Scientist: How does an antibody grip a surface where greasy side chains sit among lysines and arginines, covering the former without stranding charges? That is the problem with this HicA family addiction module toxin from the Parcubacteria group.

The target sequence is MKPAEMLRVLLKAGFVIIRTRGSHILLRHPVTKRATTVLMHSGDLYRRTIANTLKQAGLPVKEFLRLLKH

The starting antibody Fv is VH: EVQLLESGGGLVQPGGSLRLSCAASGFTLGFVSMAWVRQAPGKGLEWVSLLLRYGGSRYYADSVKGRFTISRDNSKNTLFLQMNRLRVEDTAVYFCVRLTMKNGAQFDLWGRGTLVTVSS VL: DIQMTQSPSTLSASVGDRVTMTCRASQTIFKALAWYQQKPGKAPKLLIYQASKLQSGIPSRFSGSGSGTEFTLTISSLQPDDVATYYCQQSADWFTFGLGTKVEIK

Here is the predicted structure of the unmutated complex.
Amino acid sequence: MKPAEMLRVLLKAGFVIIRTRGSHILLRHPVTKRATTVLMHSGDLYRRTIANTLKQAGLPVKEFLRLLKH
Amino acid sequence: EVQLLESGGGLVQPGGSLRLSCAASGFTLGFVSMAWVRQAPGKGLEWVSLLLRYGGSRYYADSVKGRFTISRDNSKNTLFLQMNRLRVEDTAVYFCVRLTMKNGAQFDLWGRGTLVTVSS
Amino acid sequence: DIQMTQSPSTLSASVGDRVTMTCRASQTIFKALAWYQQKPGKAPKLLIYQASKLQSGIPSRFSGSGSGTEFTLTISSLQPDDVATYYCQQSADWFTFGLGTKVEIK
């Protein structure tokens, strides 16, 4: 999965971009206040990076998969 | 066909209680985030409460924390707002609303509203 | 708290006019802004989300623009059906609405 795909899912989950610095995008959920970062690069994300991003976001894997399909 | 219908508004004295209901049709409440937004007569809009889809977490505006409780009954496809210790400033039309979350949150479906009047 | 300031409070224009109203946030909300139309005695209706995206079923004469702290709703050619109050709403930090711009036909 590409960084842009992860960003799209986080935006669909209600996260808002609150800072951009170079290729780093910081997102925060307006209600849960959870924050996470996406590094925009040309390669695929490692599975560990995906897992860490979801953990930081507090986004359950089931909801992530639902948003990815839609 | 997709709609929200509020009920349970009325006249109540300060310190009283009311329970608002919101019947949803054409979609399943349990699959979406839901909220209450109110509008005092002749005034603007104020978010009151949110029931978040995943995690089931409940959130409240500071002005109503500890007095209002949002809940739902999935078997009846109905959202509720229990309002206790009502104050004159709680007087408003209360709208049941559905959230869509795309880079923030928007209220994409609104009920007709139900009037709550708190007056001595 | 993020404060939302709408201007003007009231706007009078003729049928066919291009109408522009603004919404200003007290701090950046990036693109987390929505616009609503509310007619007297009715519930608000979502027009625009993500600052500039048109909600399904909304006429294309409505458009939104902006990011950060300054946002604009434009009606390209005012119609009688557009007489209403328009509210902006941020969702970068909880949810705050502006006080509205009432649009009238003169």
């Amino acid at each position: 999965m590409k960084p842009a795909e992860m960003l799209r899912v986080l935006l669909k989950a209600g996260f808002v971009i609150i800072r951009t610095r170079g290729s780093h995008i910081l997102l925060r959920h307006p209600v849960t206040k959870r924050a996470t970062t996406v590094l925009m690069h040309s390669g695929d994300l490692y599975r560990r990076t995906i897992a860490n991003t979801l953990k930081q976001a507090g986004l359950p894997v089931k909801e992530f998969l639902r948003l990815l399909k839609h | 066909e997709v709609q929200l219908l509020e009920s349970g508004g009325g006249l109540v004295q300060p310190g009283g209680s009311l329970r608002l209901s919101c019947a949803a049709s054409g979609f399943t409440l349990g699959f979406v985030s839901m909220a209450w937004v109110r509008q005092a007569p002749g005034k603007g809009l104020e978010w009151v409460s949110l029931l978040l889809r995943y995690g089931g977490s409940r959130y409240y505006a500071d002005s109503v924390k500890g007095r209002f409780t949002i809940s739902r009954d999935n078997s009846k496809n109905t959202l509720f707002l229990q309002m206790n210790r009502l104050r004159v400033e709680d007087t408003a039309v209360y709208f049941c609303v559905r959230l869509t979350m795309k880079n923030g949150a928007q209220f994409d479906l609104w009920g007709r509203g139900t009037l709550v009047t708190v007056s001595s | 708290d993020i404060q939302m300031t709408q201007s003007p409070s009231t706007l009078s224009a003729s049928v066919g006019d291009r109408v522009t109203m603004t919404c200003r946030a007290s701090q950046t909300i990036f693109k987390a802004l929505a616009w609503y139309q509310q007619k007297p005695g009715k519930a608000p209706k979502l027009l625009i989300y993500q600052a500039s995206k048109l909600q399904s079923g909304i006429p294309s004469r409505f458009s939104g623009s902006g990011s950060g702290t300054e946002f604009t709703l434009t009606i390209s050619s005012l119609q009688p059906d557009d007489v209403a109050t328009y509210y902006c709403q941020q969702s970068a930090d909880w949810f705050t609405f502006g006080l509205g711009t009432k649009v009238e036909i003169k």

Colleague: Numbering runs sequentially along each chain, and residues given without a chain belong to the target. All structures and binding changes here are computed, not measured.

Scientist: True or false: heavy-chain M101D+N103F + light-chain F30V changes binding very little.

Colleague: False; predicted binding deteriorates sharply. Originally, heavy-chain M101 covers A13 and G14, heavy-chain N103 shares a backbone hydrogen bond with L11, and light-chain F30 rests against I17 and I18. The mutant has no reliable pose, so the cause is uncertain.

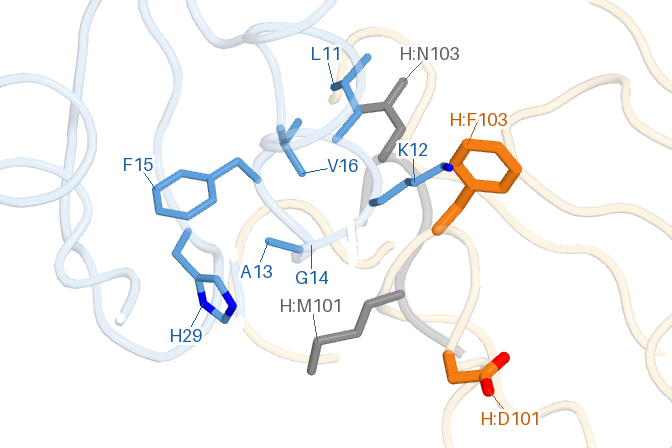
Heavy-chain M101D+N103F overlaid on the earlier pose near L11, A13 and G14, with old side chains gray, new ones orange and target residues blue. Here and below, any dashes link polar atoms that lie close in one sampled model; the discussion ignores those that don't recur across predictions.

Scientist: Where does heavy-chain N103F + light-chain F30I land relative to the current lead?

Colleague: Far below it in predicted binding, again without a dependable pose. Keeping heavy-chain M101 is not enough when the residues facing L11 and the isoleucines both change.

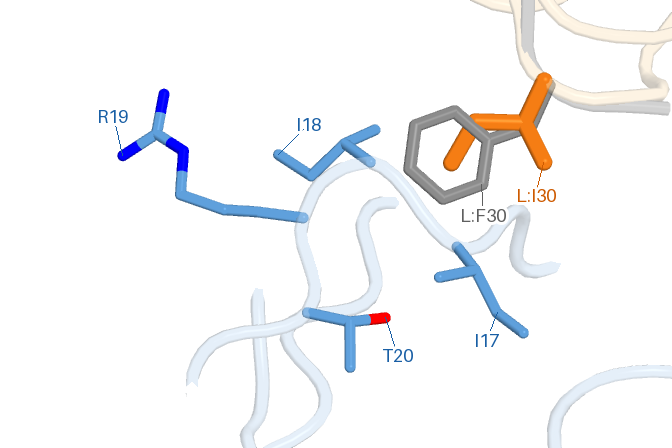
Light-chain F30I near I17 and I18.

Scientist: Would you keep or drop heavy-chain L50M + light-chain F30L?

Colleague: Drop it; predicted binding suffers greatly. Heavy-chain L50 touches V31 in the lead, but this mutant cannot be placed confidently. Every mutant so far removes the light-chain F30 ring, which may suit the isoleucines, though it never changes alone.

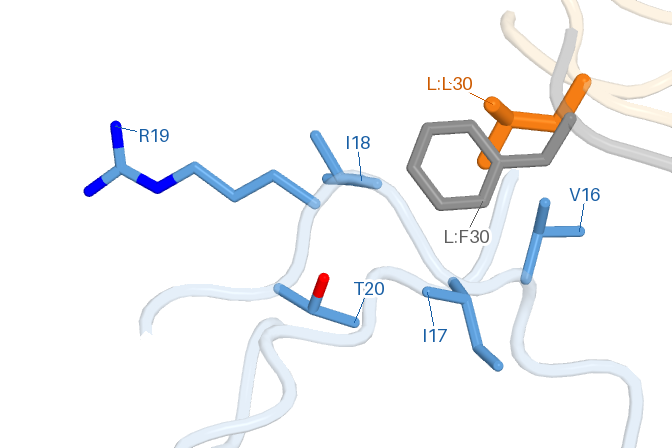
Light-chain F30L near I17 and I18.

Scientist: Might heavy-chain Y59F+N103V+G104A bind more poorly?

Colleague: Yes, much poorer binding is expected. In the lead, heavy-chain Y59 meets V31 and heavy-chain G104 skims G14 through V16. Added bulk might crowd that close approach, but the mutant's pose is too uncertain to tell.

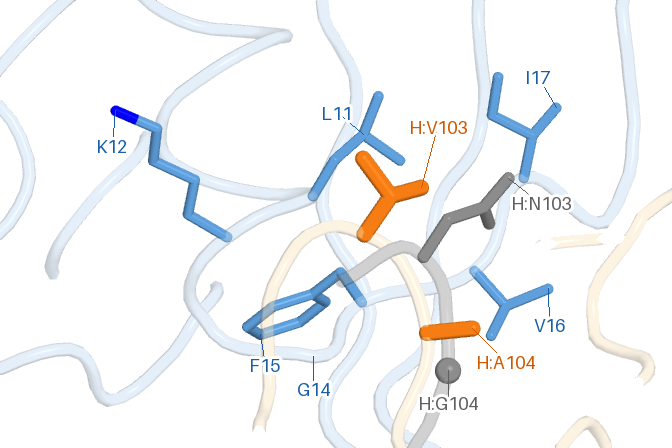
Heavy-chain N103V+G104A overlaid on the earlier pose near L11 and G14 through I17.

Scientist: Predict the effect of heavy-chain G55L+K102D on complex formation.

Colleague: It is predicted to be favoured, and this becomes the current lead. The leucine reaches P60, where glycine made no lasting contact. The aspartate only grazes L11, as lysine did, but may better suit a basic target. Heavy-chain N103 also gains a hydrogen bond to the I17 backbone. Neither mutation can take sole credit.

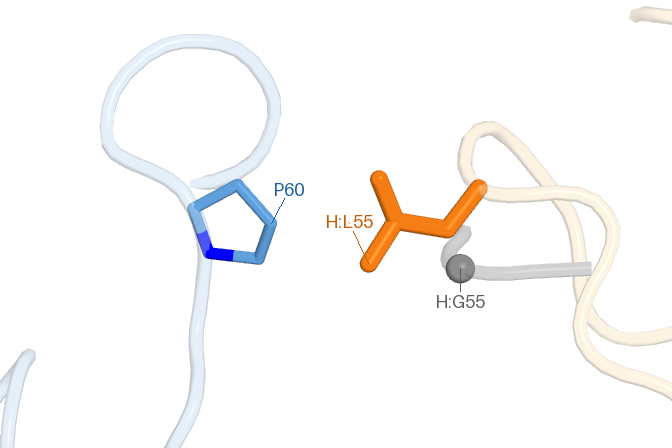
Heavy-chain G55L beside P60.

Scientist: True or false: light-chain F30Y+K53N+W94K changes binding very little.

Colleague: False; predicted binding falls steeply. The tyrosine extends from I18 to R19 and L26, and light-chain position 53 stays out of contact. The lysine keeps tryptophan's backbone bond to P30 but loses its contact with V31 and K33. The pose shifts, and heavy-chain R53 loses its salt bridge to E63.

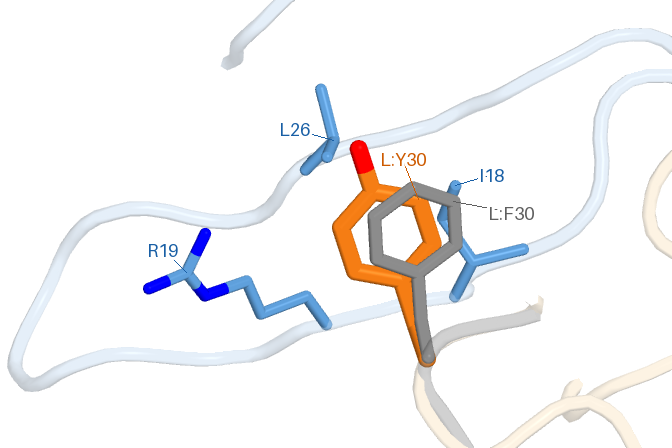
Light-chain F30Y near I18, R19 and L26, with the old binder overlaid on the new pose.

Scientist: Where does light-chain F30Y+K31I land?

Colleague: Far below the current lead, as predicted binding goes. Tyrosine keeps the I18 contact, and isoleucine reaches I17 where lysine had no steady partner. However, heavy-chain Y54, M101 and N103 let go of P60, G14 and L11 respectively, which may outweigh that gain.

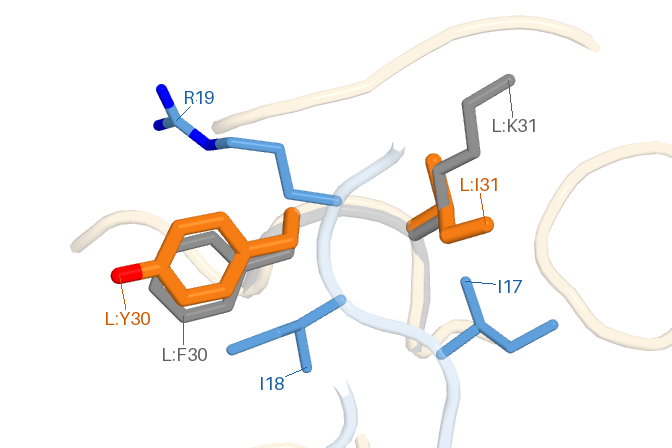
Light-chain F30Y+K31I near I17, I18 and R19, with the old binder overlaid on the new pose.

Scientist: Keep or drop heavy-chain N103R + light-chain A92Y+W94K?

Colleague: Drop it; predicted binding suffers badly. The tyrosine lies against I18 and R28 and adds a backbone hydrogen bond with R28, which alanine only brushed. But the arginine loses asparagine's hold on L11 and I17, and the lysine again gives up V31 and K33. Extra positive charge may also be unwelcome.

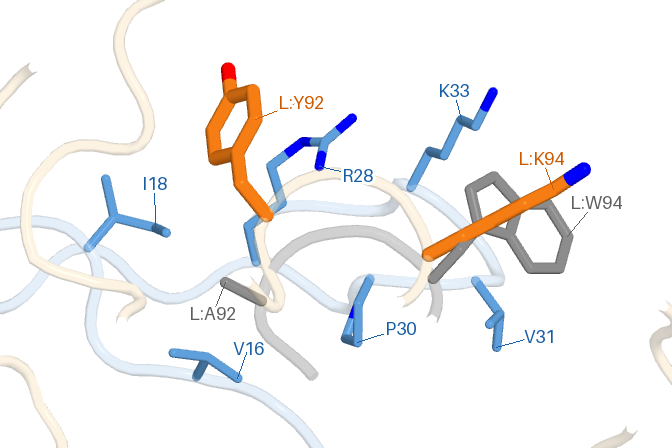
Light-chain A92Y+W94K near I18, R28, P30, V31 and K33.

Scientist: Might light-chain F30Y+K31I+A92F bind more poorly?

Colleague: No; it should bind better, and it becomes the current lead. The first two mutations fared badly without light-chain A92F, so that addition makes the difference here. Phenylalanine covers I18 and R28, with a backbone hydrogen bond involving R28. Tyrosine stays on I18, while isoleucine now touches both I17 and I18 and bonds backbone to backbone with I18. The new ring plausibly seats this loop against the target's strand.

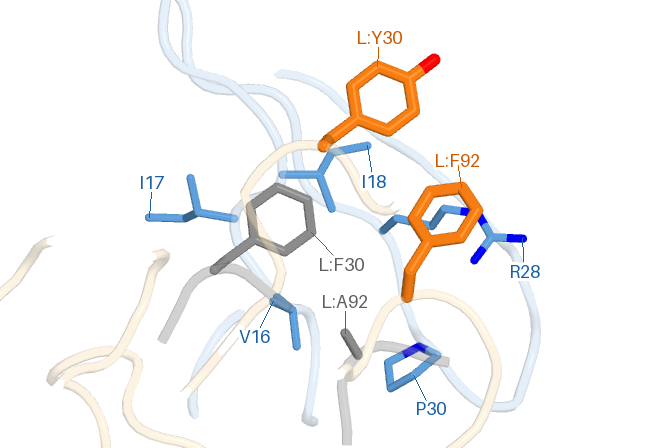
Light-chain F30Y+A92F near I17, I18 and R28.

Scientist: Predict the effect of heavy-chain L52G+L55F+D102N on complex formation.

Colleague: It is predicted to be strongly disfavoured. Glycine forfeits leucine's contact with V31, and phenylalanine finds no partner, like the leucine it replaces in this lead. The aspartate lies against R8 and K12, whereas asparagine keeps only R8. Lost nonpolar contact and lost charge complementarity could both matter.

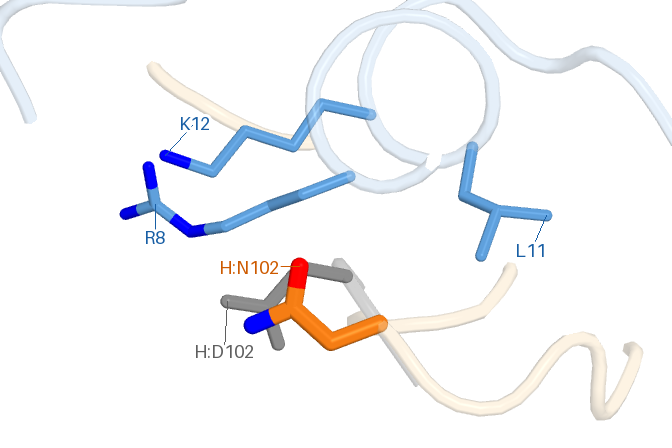
Heavy-chain D102N near R8, L11 and K12.

Scientist: True or false: heavy-chain T100R+D102E + light-chain Y30F changes binding very little.

Colleague: False; predicted binding deteriorates greatly. Arginine loses threonine's faint contacts, and glutamate leaves R8 and merely grazes L11 and K12. Phenylalanine still meets I18, but neighbouring light-chain I31 loses its backbone bond there. Conserving charge or a ring does not guarantee the same geometry.

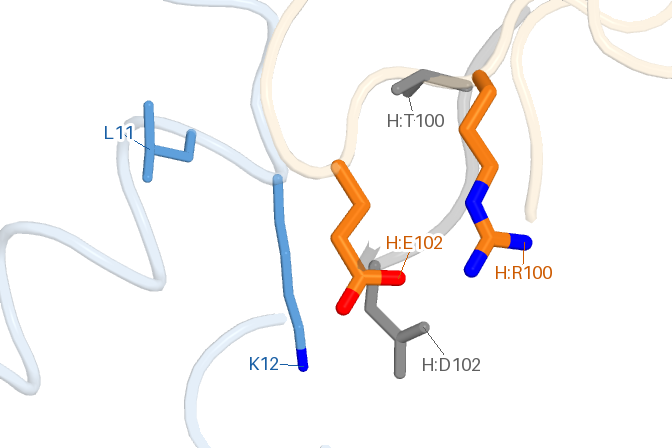
Heavy-chain T100R+D102E near L11 and K12, with the old binder overlaid on the new pose.

Scientist: Where does heavy-chain Y54A+T100S + light-chain W94K land?

Colleague: Above the current lead in predicted binding, so it takes over. Alanine keeps A13 and gains E63, shedding tyrosine's contacts with T32, G58 and L59. Serine makes no steady contact, and lysine keeps the P30 backbone bond while releasing V31. Heavy-chain L50 regains V31, and light-chain Y30 reaches R19. Smaller side chains may let the antibody settle, but the contacts don't clearly explain the gain. Light-chain W94K, present in two poor mutants, is evidently tolerable here.

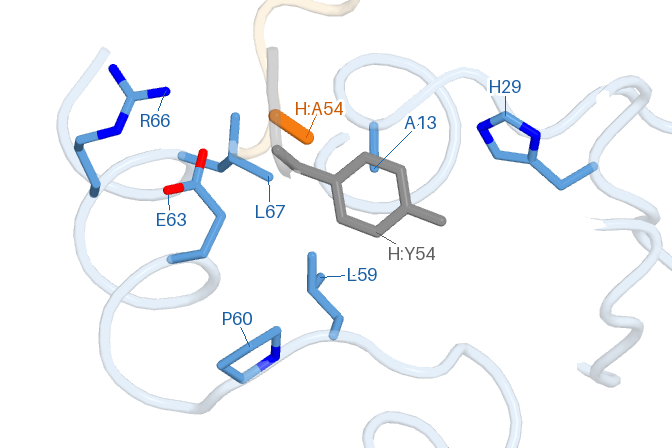
Heavy-chain Y54A near A13, L59 and E63.

Scientist: Keep or drop heavy-chain F31Y+L55G+M101L?

Colleague: Drop it; predicted binding suffers. Tyrosine adds R66 to phenylalanine's H70 contact, and the new leucine stays peripheral, like methionine. Glycine, however, abandons P60 and E63, and heavy-chain A54 leaves A13. Those losses may outweigh the restored salt bridge between heavy-chain R53 and E63.

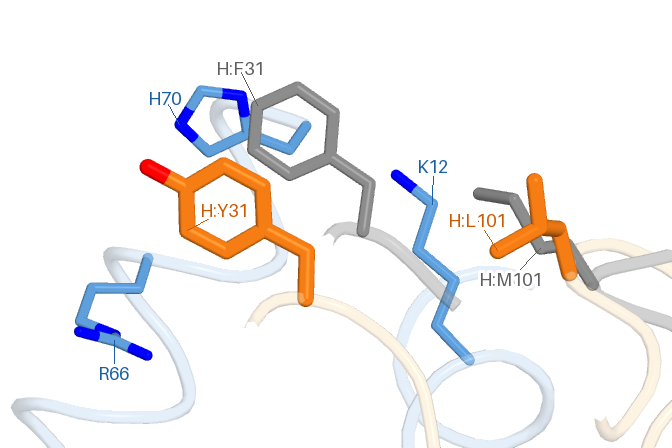
Heavy-chain F31Y+M101L near K12, R66 and H70.

Scientist: Might heavy-chain R53Y + light-chain Y30W bind more poorly?

Colleague: Yes, poorer binding is expected. Tyrosine removes a positive charge near K12, keeps L67 and hydrogen-bonds to R66, while tryptophan retains I18 and R19. That looks attractive, but heavy-chain A54 loses A13 and E63, perhaps because the larger rings displace the antibody.

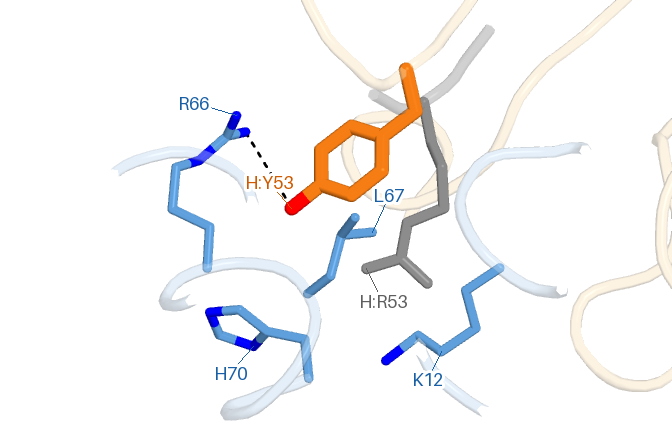
Heavy-chain R53Y near K12, R66 and L67.

Scientist: Predict the effect of heavy-chain L50V+R53K + light-chain K94L on complex formation.

Colleague: It is predicted to be disfavoured. Valine keeps V31, and the new leucine touches it too while preserving the P30 backbone bond. Lysine loses arginine's contact with L67 and sits near positively charged R66. Heavy-chain A54 and L55 slip off E63 and P60 respectively, and extra coverage of V31 apparently cannot compensate.

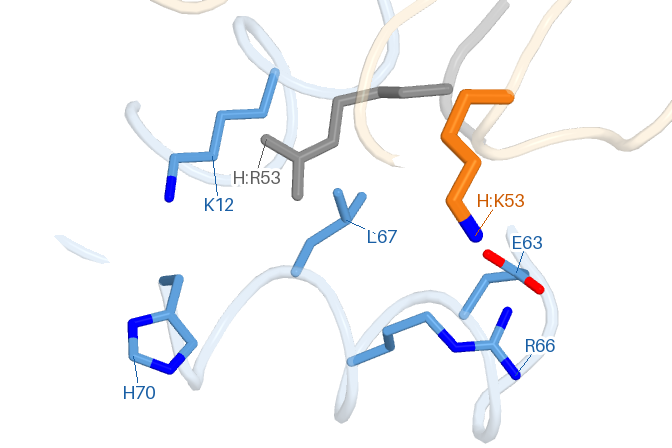
Heavy-chain R53K near K12, R66 and L67.

Scientist: True or false: heavy-chain R53N+L55R+G104N changes binding very little.

Colleague: False; predicted binding declines. At heavy-chain position 53, asparagine only brushes L67, which arginine's long side chain covered. The new arginine keeps leucine's P60 and E63 contacts but forms no salt bridge, and the other asparagine stays marginal near L11, like glycine. Heavy-chain A54 loses A13, again suggesting that this loop's seating matters.

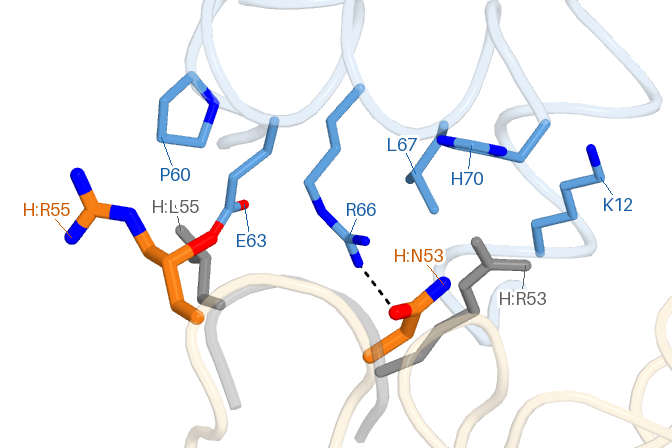
Heavy-chain R53N+L55R near P60, E63, R66 and L67.

Scientist: Where does heavy-chain L50W+L52I land?

Colleague: On par in predicted binding, so the current lead stays. Tryptophan spreads from V31 to G14, H29 and P30, while isoleucine trades H29 for A13, and heavy-chain A54 loses E63. There seems to be room for bulk here, without net benefit.

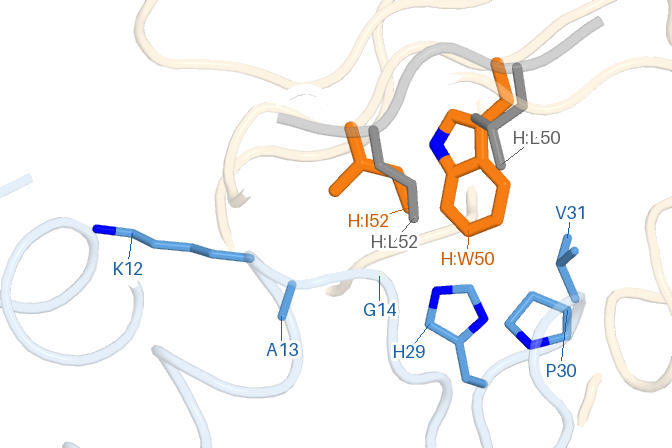
Heavy-chain L50W+L52I near A13, G14, H29, P30 and V31.

Scientist: Which design is best overall?

Colleague: The one carrying heavy-chain Y54A+G55L+T100S+K102D + light-chain F30Y+K31I+A92F+W94K. It is predicted to bind far better than the start, with a confidently modelled interface.

Its sequence is VH: EVQLLESGGGLVQPGGSLRLSCAASGFTLGFVSMAWVRQAPGKGLEWVSLLLRALGSRYYADSVKGRFTISRDNSKNTLFLQMNRLRVEDTAVYFCVRLSMDNGAQFDLWGRGTLVTVSS VL: DIQMTQSPSTLSASVGDRVTMTCRASQTIYIALAWYQQKPGKAPKLLIYQASKLQSGIPSRFSGSGSGTEFTLTISSLQPDDVATYYCQQSFDKFTFGLGTKVEIK

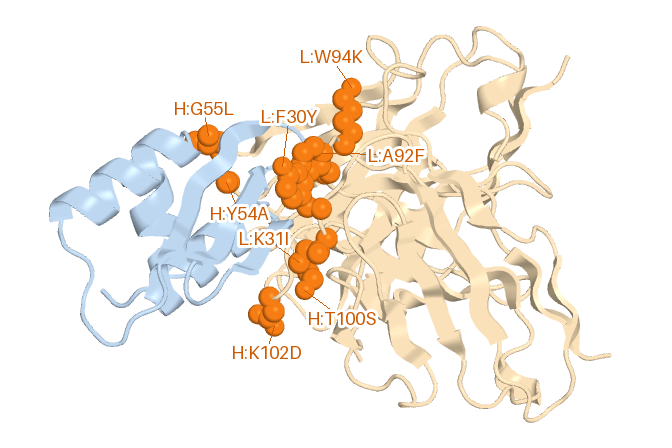
The final complex, with the target pale blue, the binder pale orange and side chains that differ from the start as orange spheres.

Scientist: So what does this target want?

Colleague: The predictions favour a hydrophobic light-chain cluster over I17, I18 and R28: tyrosine at 30, isoleucine at 31 and phenylalanine at 92, the last having the clearest individual support. Backbone hydrogen bonds reinforce it, including one from light-chain position 94 to P30 that survives several side chains. Light-chain D93 supplies an acid for K33.

On the heavy chain, they favour nonpolar residues at 50 and 52 around V31 and H29, with Y59 against V31 and F31 against H70. Arginine at 53 reaches L67, a small residue at 54 fits by A13 and E63, and leucine at 55 covers P60.

They argue against aliphatic replacements for the ring at light-chain 30, replacing heavy-chain N103 or D102, and buying new contacts at the cost of heavy-chain 53 to 55. Since these mutations come in groups, those cautions remain inferences.